Interviewer: The target is a bacterial carrier domain-containing protein: MTTNDWTRAQLVECVLESVRQLLAVGADFNPQSDLVAAGLDSLAVTQLMLAIEERTGIWVDESRLTPDNLRSAETLAACVYEQLADG

The starting nanobody, numbered sequentially along its chain, is: EVQLAESGGGLVEPGGSLRLSCAASGRGLLLVIMGWGRQAPGKQRELVATIDILETIEYVDSVKGRFTISRDNAKNTVYLQMNSLKPEDTAVYYCNAKTRGRGRGLYESWGQGTQVTVSS

Structure prediction before any mutation:
């Protein structure tokens, strides 16, 4: 058992914080909020992936970066979490 | 560095169809925008269709309604379905990618090209 394992909830918070900084969204932006509607574009996806790697050490495989997985902070965090579980 | 491999070019009669494919390979890549350009004899290369990682699509006016671009991010592959082909579509078609790698800025790459000839 380790004290530094990333949980799904921790990854959601990490992604959400990164999104708030990148898209300049307010405090009412939640994990289910639509990222494209909030201004996510292809450049912002790039910056978000770099921010996630900086905080977690995880580079998300591009094959997992689909529109469905990029819908919200929650779906993206689940994608990162599943990649950790797969190994 | 990304490697781009095109296929699907050939000779077709006016009104015919062709489907181009381009597979991208490399490690630690984010294929931000993929697309197709073409270069006809004596003309400058032009992008004709692009699709980004969020599947936002752009076409030049001359191909709208006839060409359809799609991508499969799981396979790192982009496709161009070309219908109702005209002699003026004759060109070398090049796969294009704007790519971001780990520790690298955004860079553009072009494939080696595949010939499309529309003639009777």
């Amino acid at each position: 058992m380790t004290t530094n394992d990333w949980t799904r909830a921790q990854l959601v918070e990490c992604v959400l914080e990164s999104v708030r900084q990148l898209l300049a969204v307010g405090a009412d932006f939640n994990p289910q909020s639509d990222l494209v509607a909030a201004g996510l574009d292809s450049l912002a996806v790039t910056q978000l992936m770099l921010a996630i790697e900086e905080r977690t050490g995880i580079w998300v495989d591009e094959s997992r970066l689909t529109p469905d997985n990029l819908r919200s902070a929650e779906t993206l965090a689940a994608c990162v979490y599943e990649q950790l579980a797969d190994g | 560095e990304v490697q781009l491999a095109e296929s699907g070019g050939g000779l077709v009669e006016p009104g015919g169809s062709l489907r181009l494919s381009c597979a991208a390979s490399g490690r630690g890549l984010l294929l931000v925008i993929m697309g197709w350009g073409r270069q006809a004899p004596g003309k400058q290369r032009e992008l004709v269709a692009t699709i980004d990682i969020l599947e936002t699509i752009e076409y030049v006016d001359s191909v709208k309604g006839r060409f359809t671009i799609s991508r499969d991010n799981a396979k790192n592959t982009v496709y161009l379905q070309m219908n109702s082909l005209k002699p003026e579509d004759t060109a070398v078609y090049y796969c294009n990618a704007k790519t971001r790698g780990r520790g690298r800025g955004l860079y553009e790459s072009w494939g080696q090209g595949t010939q499309v000839t529309v003639s009777s």

Designer: Every structure and binding outcome here is computed from a model rather than measured.

Interviewer: Is the effect of the binder's CDR2 swap I53K on affinity positive, negative, or null?

Designer: I53 has no known partners, because the starting design cannot be placed reliably on the target. The predicted effect is negative. The lysine design cannot be placed either, so no contacts explain the loss.

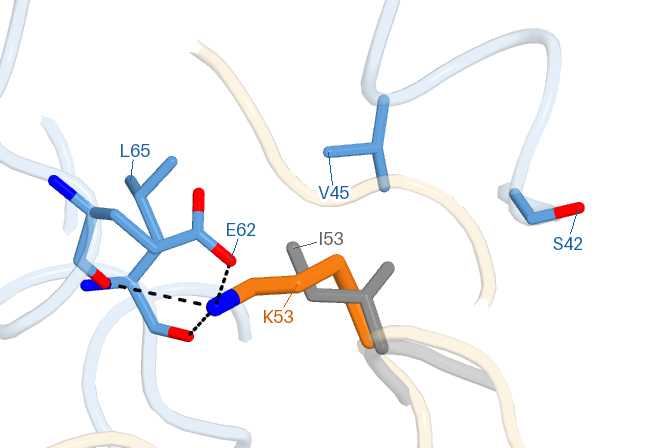
I53K near target S42, V45, E62 and L65, with the old side chain gray, the new one orange and target residues blue. These views use one predicted model apiece and draw its polar contacts as dashes; the text counts only contacts that most of the models share.

Interviewer: Would you keep or drop V32Y, in CDR1?

Designer: The valine's contacts are likewise unknown. Drop it; predicted binding suffers. The placement remains too uncertain to say why.

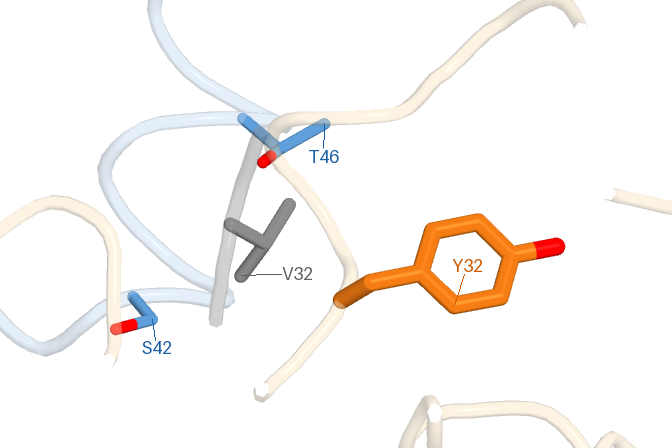
V32Y beside target S42 and T46.

Interviewer: Back in CDR2, does I53Y enhance binding?

Designer: No, it reduces predicted binding, again without a dependable pose to interpret. The starting design remains the current lead.

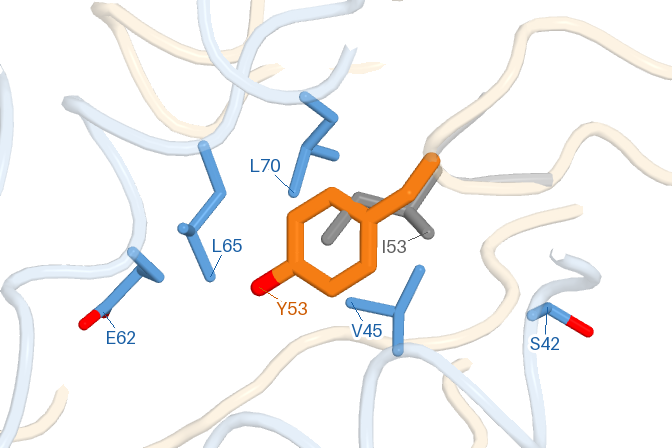
I53Y with target S42, V45, E62, L65 and L70.

Interviewer: How does L30I, in CDR1, affect the bound state?

Designer: The leucine has no contacts to trust. With the swap, the modelled bound state is greatly stabilised, and this design becomes the current lead. A clear pose emerges, with I30 against target T46, M49, W59 and L65. Both side chains are hydrophobic and equal in size, so isoleucine's branch near the backbone probably fits this largely nonpolar patch better, or shapes the loop to meet it.

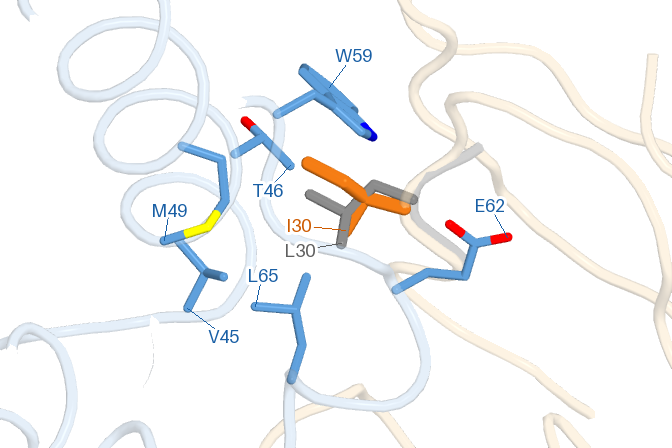
L30I among target T46, M49, W59 and L65.

Interviewer: In that pose, CDR2's L54 rests on target V36, D41 and V45. Is L54M positive, negative, or null for affinity?

Designer: Strongly negative in the prediction, and the binder loses its defined placement. Methionine is also hydrophobic, which suggests that leucine's branched shape matters here.

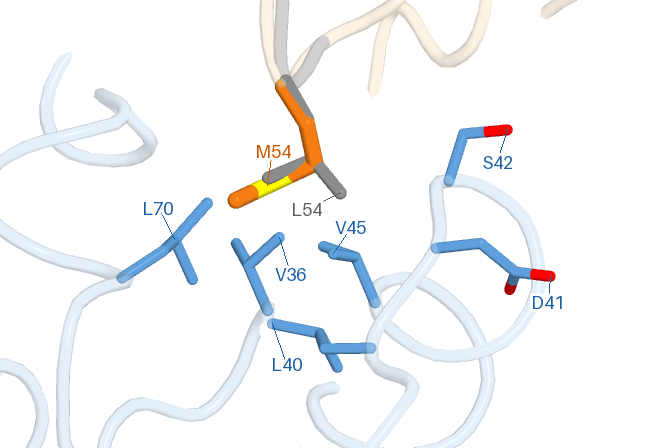
L54M with target V36, L40, D41, V45 and L70.

Interviewer: CDR1's L29 lies against target E62. Keep or drop L29R?

Designer: Drop it; computed binding weakens. R29 does form a salt bridge with E62, but that may not repay the cost of restraining a flexible, well-hydrated side chain.

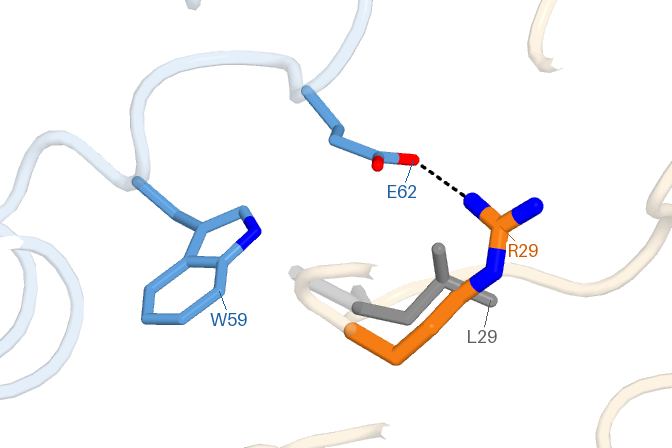
L29R beside target W59 and E62.

Interviewer: G26, in the same loop, only grazes target E62. Does G26A enhance binding?

Designer: No, binding is predicted to fall. Alanine makes just as little contact, while binder L29 loses its packing on E62. Glycine may allow a backbone shape that positions L29.

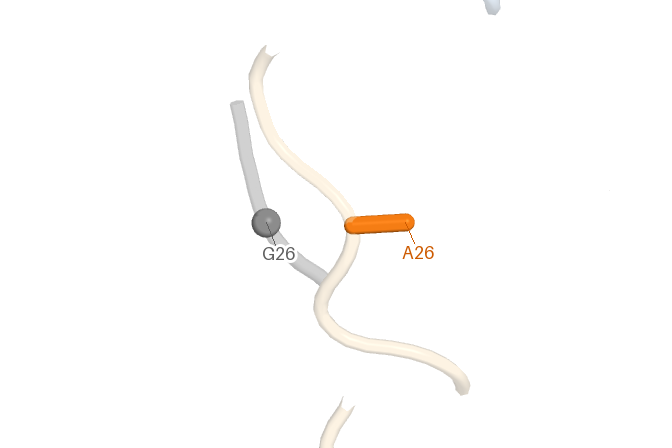
G26A, with no target residue close enough to draw.

Interviewer: What does L54D do to the bound state, replacing the leucine on target V36, D41 and V45?

Designer: The modelled complex is greatly destabilised, with no reliable pose left. Aspartate would bring a negative charge next to D41 and two valines. Together with methionine, it suggests this spot needs both nonpolar character and a particular shape.

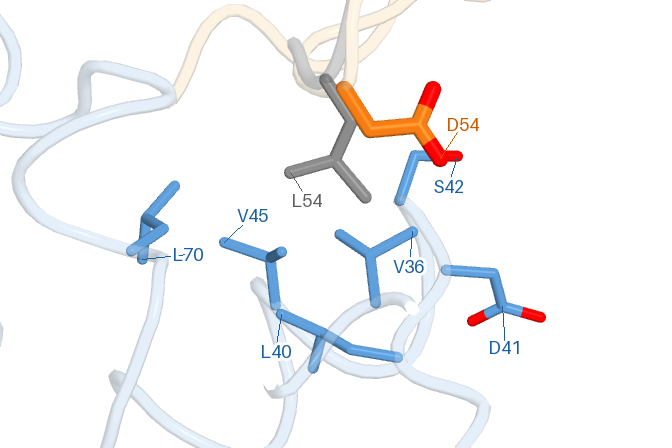
L54D laid onto the earlier design's pose, near target V36, L40, D41 and V45.

Interviewer: Binder I30 contacts target T46, M49, W59 and L65. Which way does I30T move affinity, if at all?

Designer: Sharply down, by prediction, and the pose becomes uncertain. Threonine keeps the early branch but is smaller and polar, whereas leucine is nonpolar but branches later. The position seems to need isoleucine's combination.

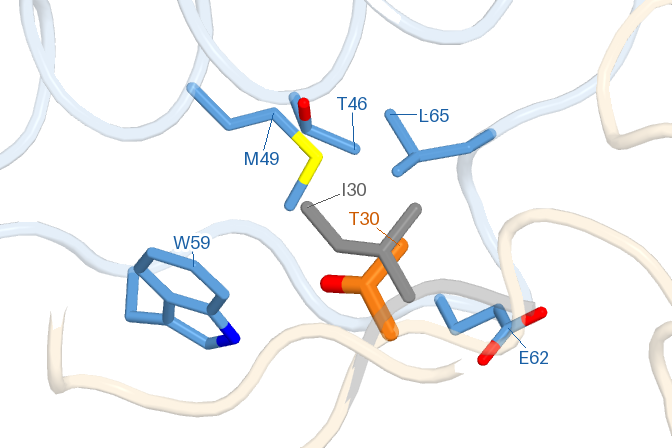
I30T among target T46, M49, W59 and L65.

Interviewer: CDR3's R102 forms a salt bridge with target E53 and leans on W59. Would you keep R102Y?

Designer: Drop it; predicted binding suffers badly, and the model no longer settles on a pose. Tyrosine could in principle pack against tryptophan, but it cannot supply the charge pairing, which is probably the important loss.

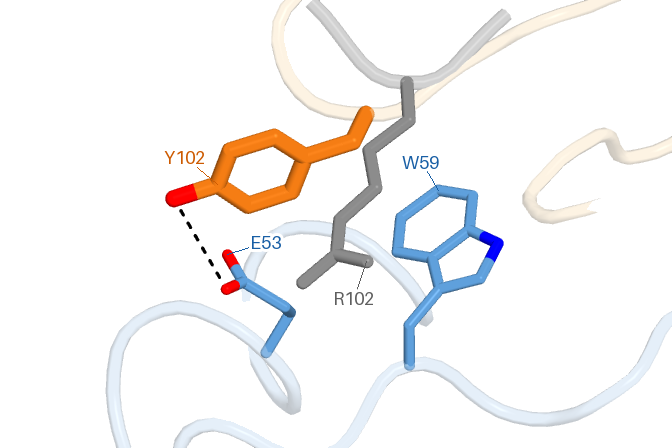
R102Y beside target E53 and W59.

Interviewer: K98, also in CDR3, has no consistent contact with the target. Does K98L enhance binding?

Designer: Yes, it enhances predicted binding and joins L30I in the current lead. L98 has no steady partner either, but binder L106 now meets target L43. The benefit may be indirect, through how the loop sits.

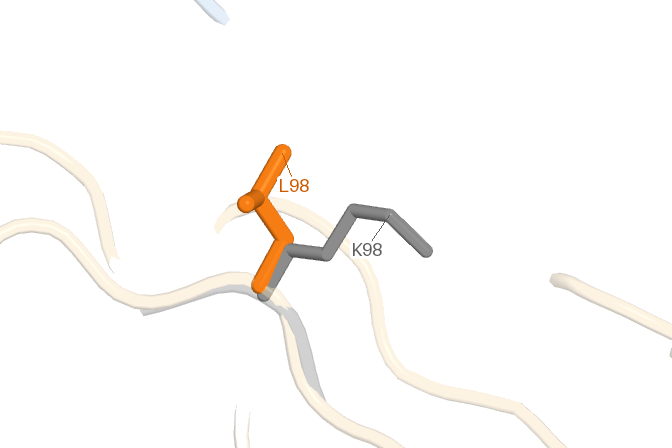
K98L, with no target residue near enough to show.

Interviewer: CDR1's L31 also lacks a steady target partner. How would you characterise the impact of L31S?

Designer: The computed bound state is destabilised. Yet S31 gains a backbone hydrogen bond to target E62, and binder R71 gains a salt bridge to the same residue. Those contacts don't explain the decline.

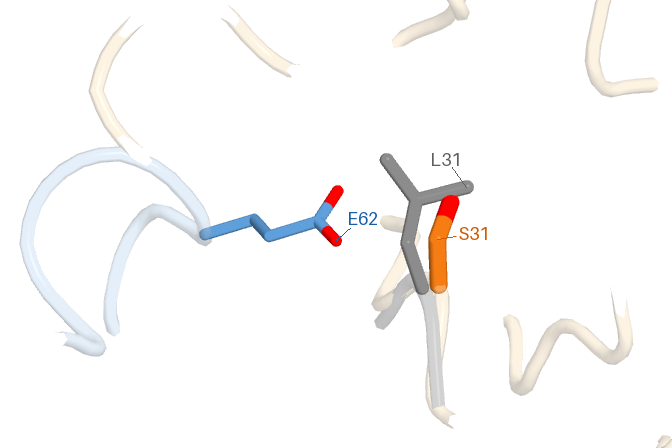
L31S beside target E62.

Interviewer: Binder I53 now sits against target S42, V45 and L65. Is I53P positive, negative, or null?

Designer: Strongly negative for predicted affinity, leaving no trustworthy pose. Proline probably distorts the loop and gives up packing. Since lysine and tyrosine also lose in the starting design, isoleucine's aliphatic shape seems to suit this position.

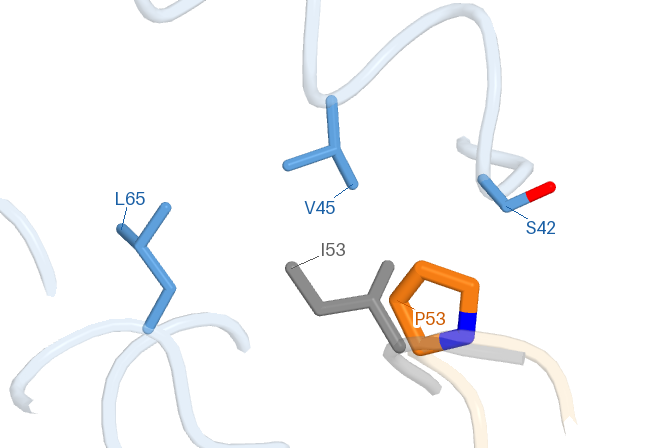
I53P laid onto the earlier design's pose, with target S42, V45 and L65.

Interviewer: CDR1's V32 touches target S42. Keep or drop V32L?

Designer: Drop it; binding is expected to weaken. Leucine reaches T46 as well as S42, but binder L106 loses target L43. Tyrosine also fares worse than valine here, so extra bulk may be hard to accommodate.

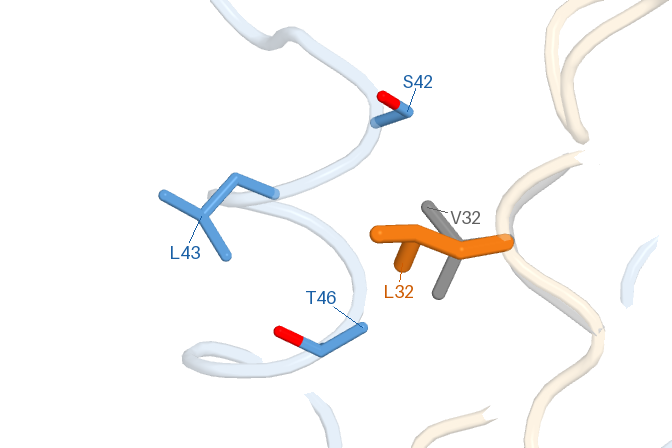
V32L near target S42, L43 and T46.

Interviewer: CDR3's R100 rests against target T46. Does R100L enhance binding?

Designer: Yes, predicted binding improves, and the swap enters the current lead. L100 keeps T46 and adds target L50 and W59, a nonpolar surface that likely suits leucine better than a charged group.

Contacts shift elsewhere too. Binder V32 gains target T46, binder L54 gains target L40, and binder R102 hydrogen-bonds to the backbone of target G57. Meanwhile, binder I30 and L106 lose target T46 and L43, respectively.

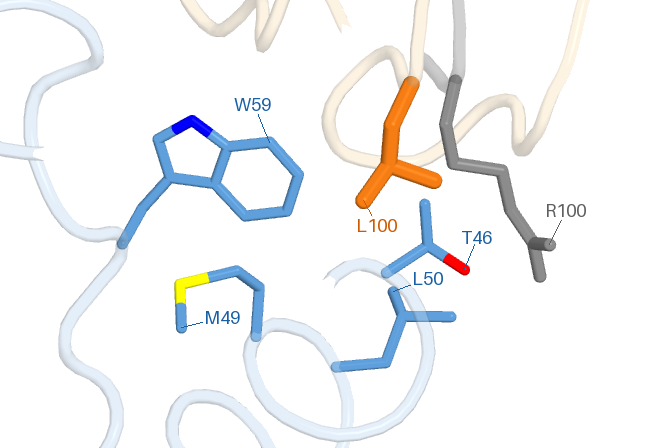
R100L among target T46, M49, L50 and W59.

Interviewer: Binder L31 still has no regular target contact. How does L31S affect the bound state in this background?

Designer: The modelled bound state is essentially unaltered, so the current lead keeps leucine. S31 again makes a backbone hydrogen bond to target E62, perhaps merely replacing bonds to water. The same swap can be harmful in one design and neutral in another.

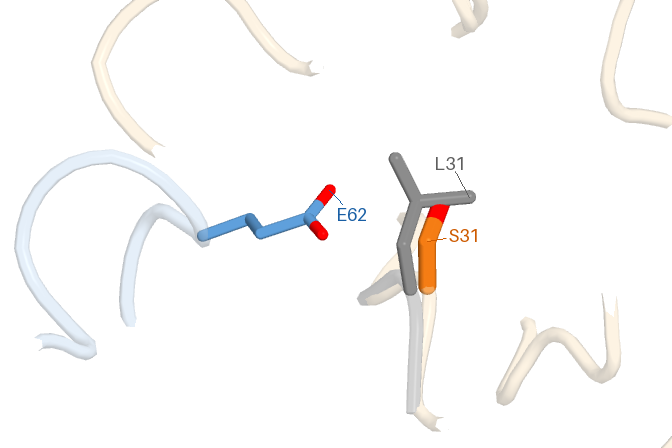
L31S shown with target E62.

Interviewer: Which design is best overall?

Designer: The one carrying L30I, K98L and R100L, which has a confidently modelled interface and far better predicted binding than the start: EVQLAESGGGLVEPGGSLRLSCAASGRGLILVIMGWGRQAPGKQRELVATIDILETIEYVDSVKGRFTISRDNAKNTVYLQMNSLKPEDTAVYYCNALTLGRGRGLYESWGQGTQVTVSS

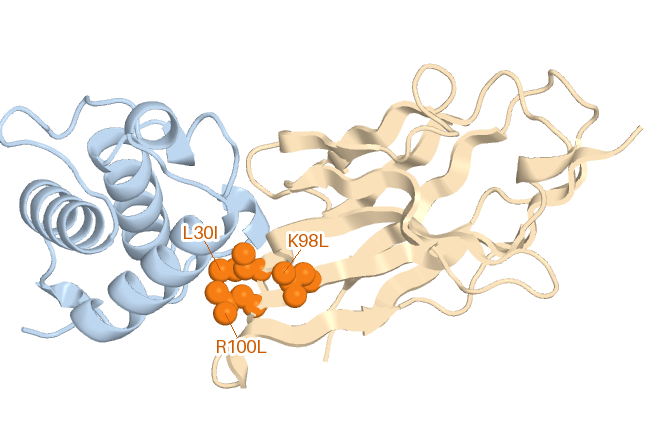
The whole final complex, with the target pale blue, the binder pale orange and the side chains changed by L30I, K98L and R100L as orange spheres.

Interviewer: What does this target want from a binder?

Designer: The predictions favor branched, nonpolar side chains from all three loops. In CDR1, I30 covers target M49, W59 and L65, while the small V32 meets S42 and T46. In CDR2, I53 lies on target S42, V45 and L65, and L54 fits among V36, L40, D41, V45 and L70. In CDR3, L100 covers target T46, L50 and W59, and leucine is preferred to lysine at 98 despite lacking a steady contact.

They also favor arginine at binder position 102, pairing with target E53 while touching W59 and the backbone of G57. Binder D52, E55 and framework N73 contact target S42, P67 and the backbone of L65, respectively, though no swap tests their importance.

The predictions argue against polar replacements at binder positions 30 and 54, extra bulk at 32, lysine, tyrosine or proline at 53, and alanine for G26. Even similar hydrophobic residues are not interchangeable at 30 or 54, and none of the new polar contacts to target E62 improves predicted binding.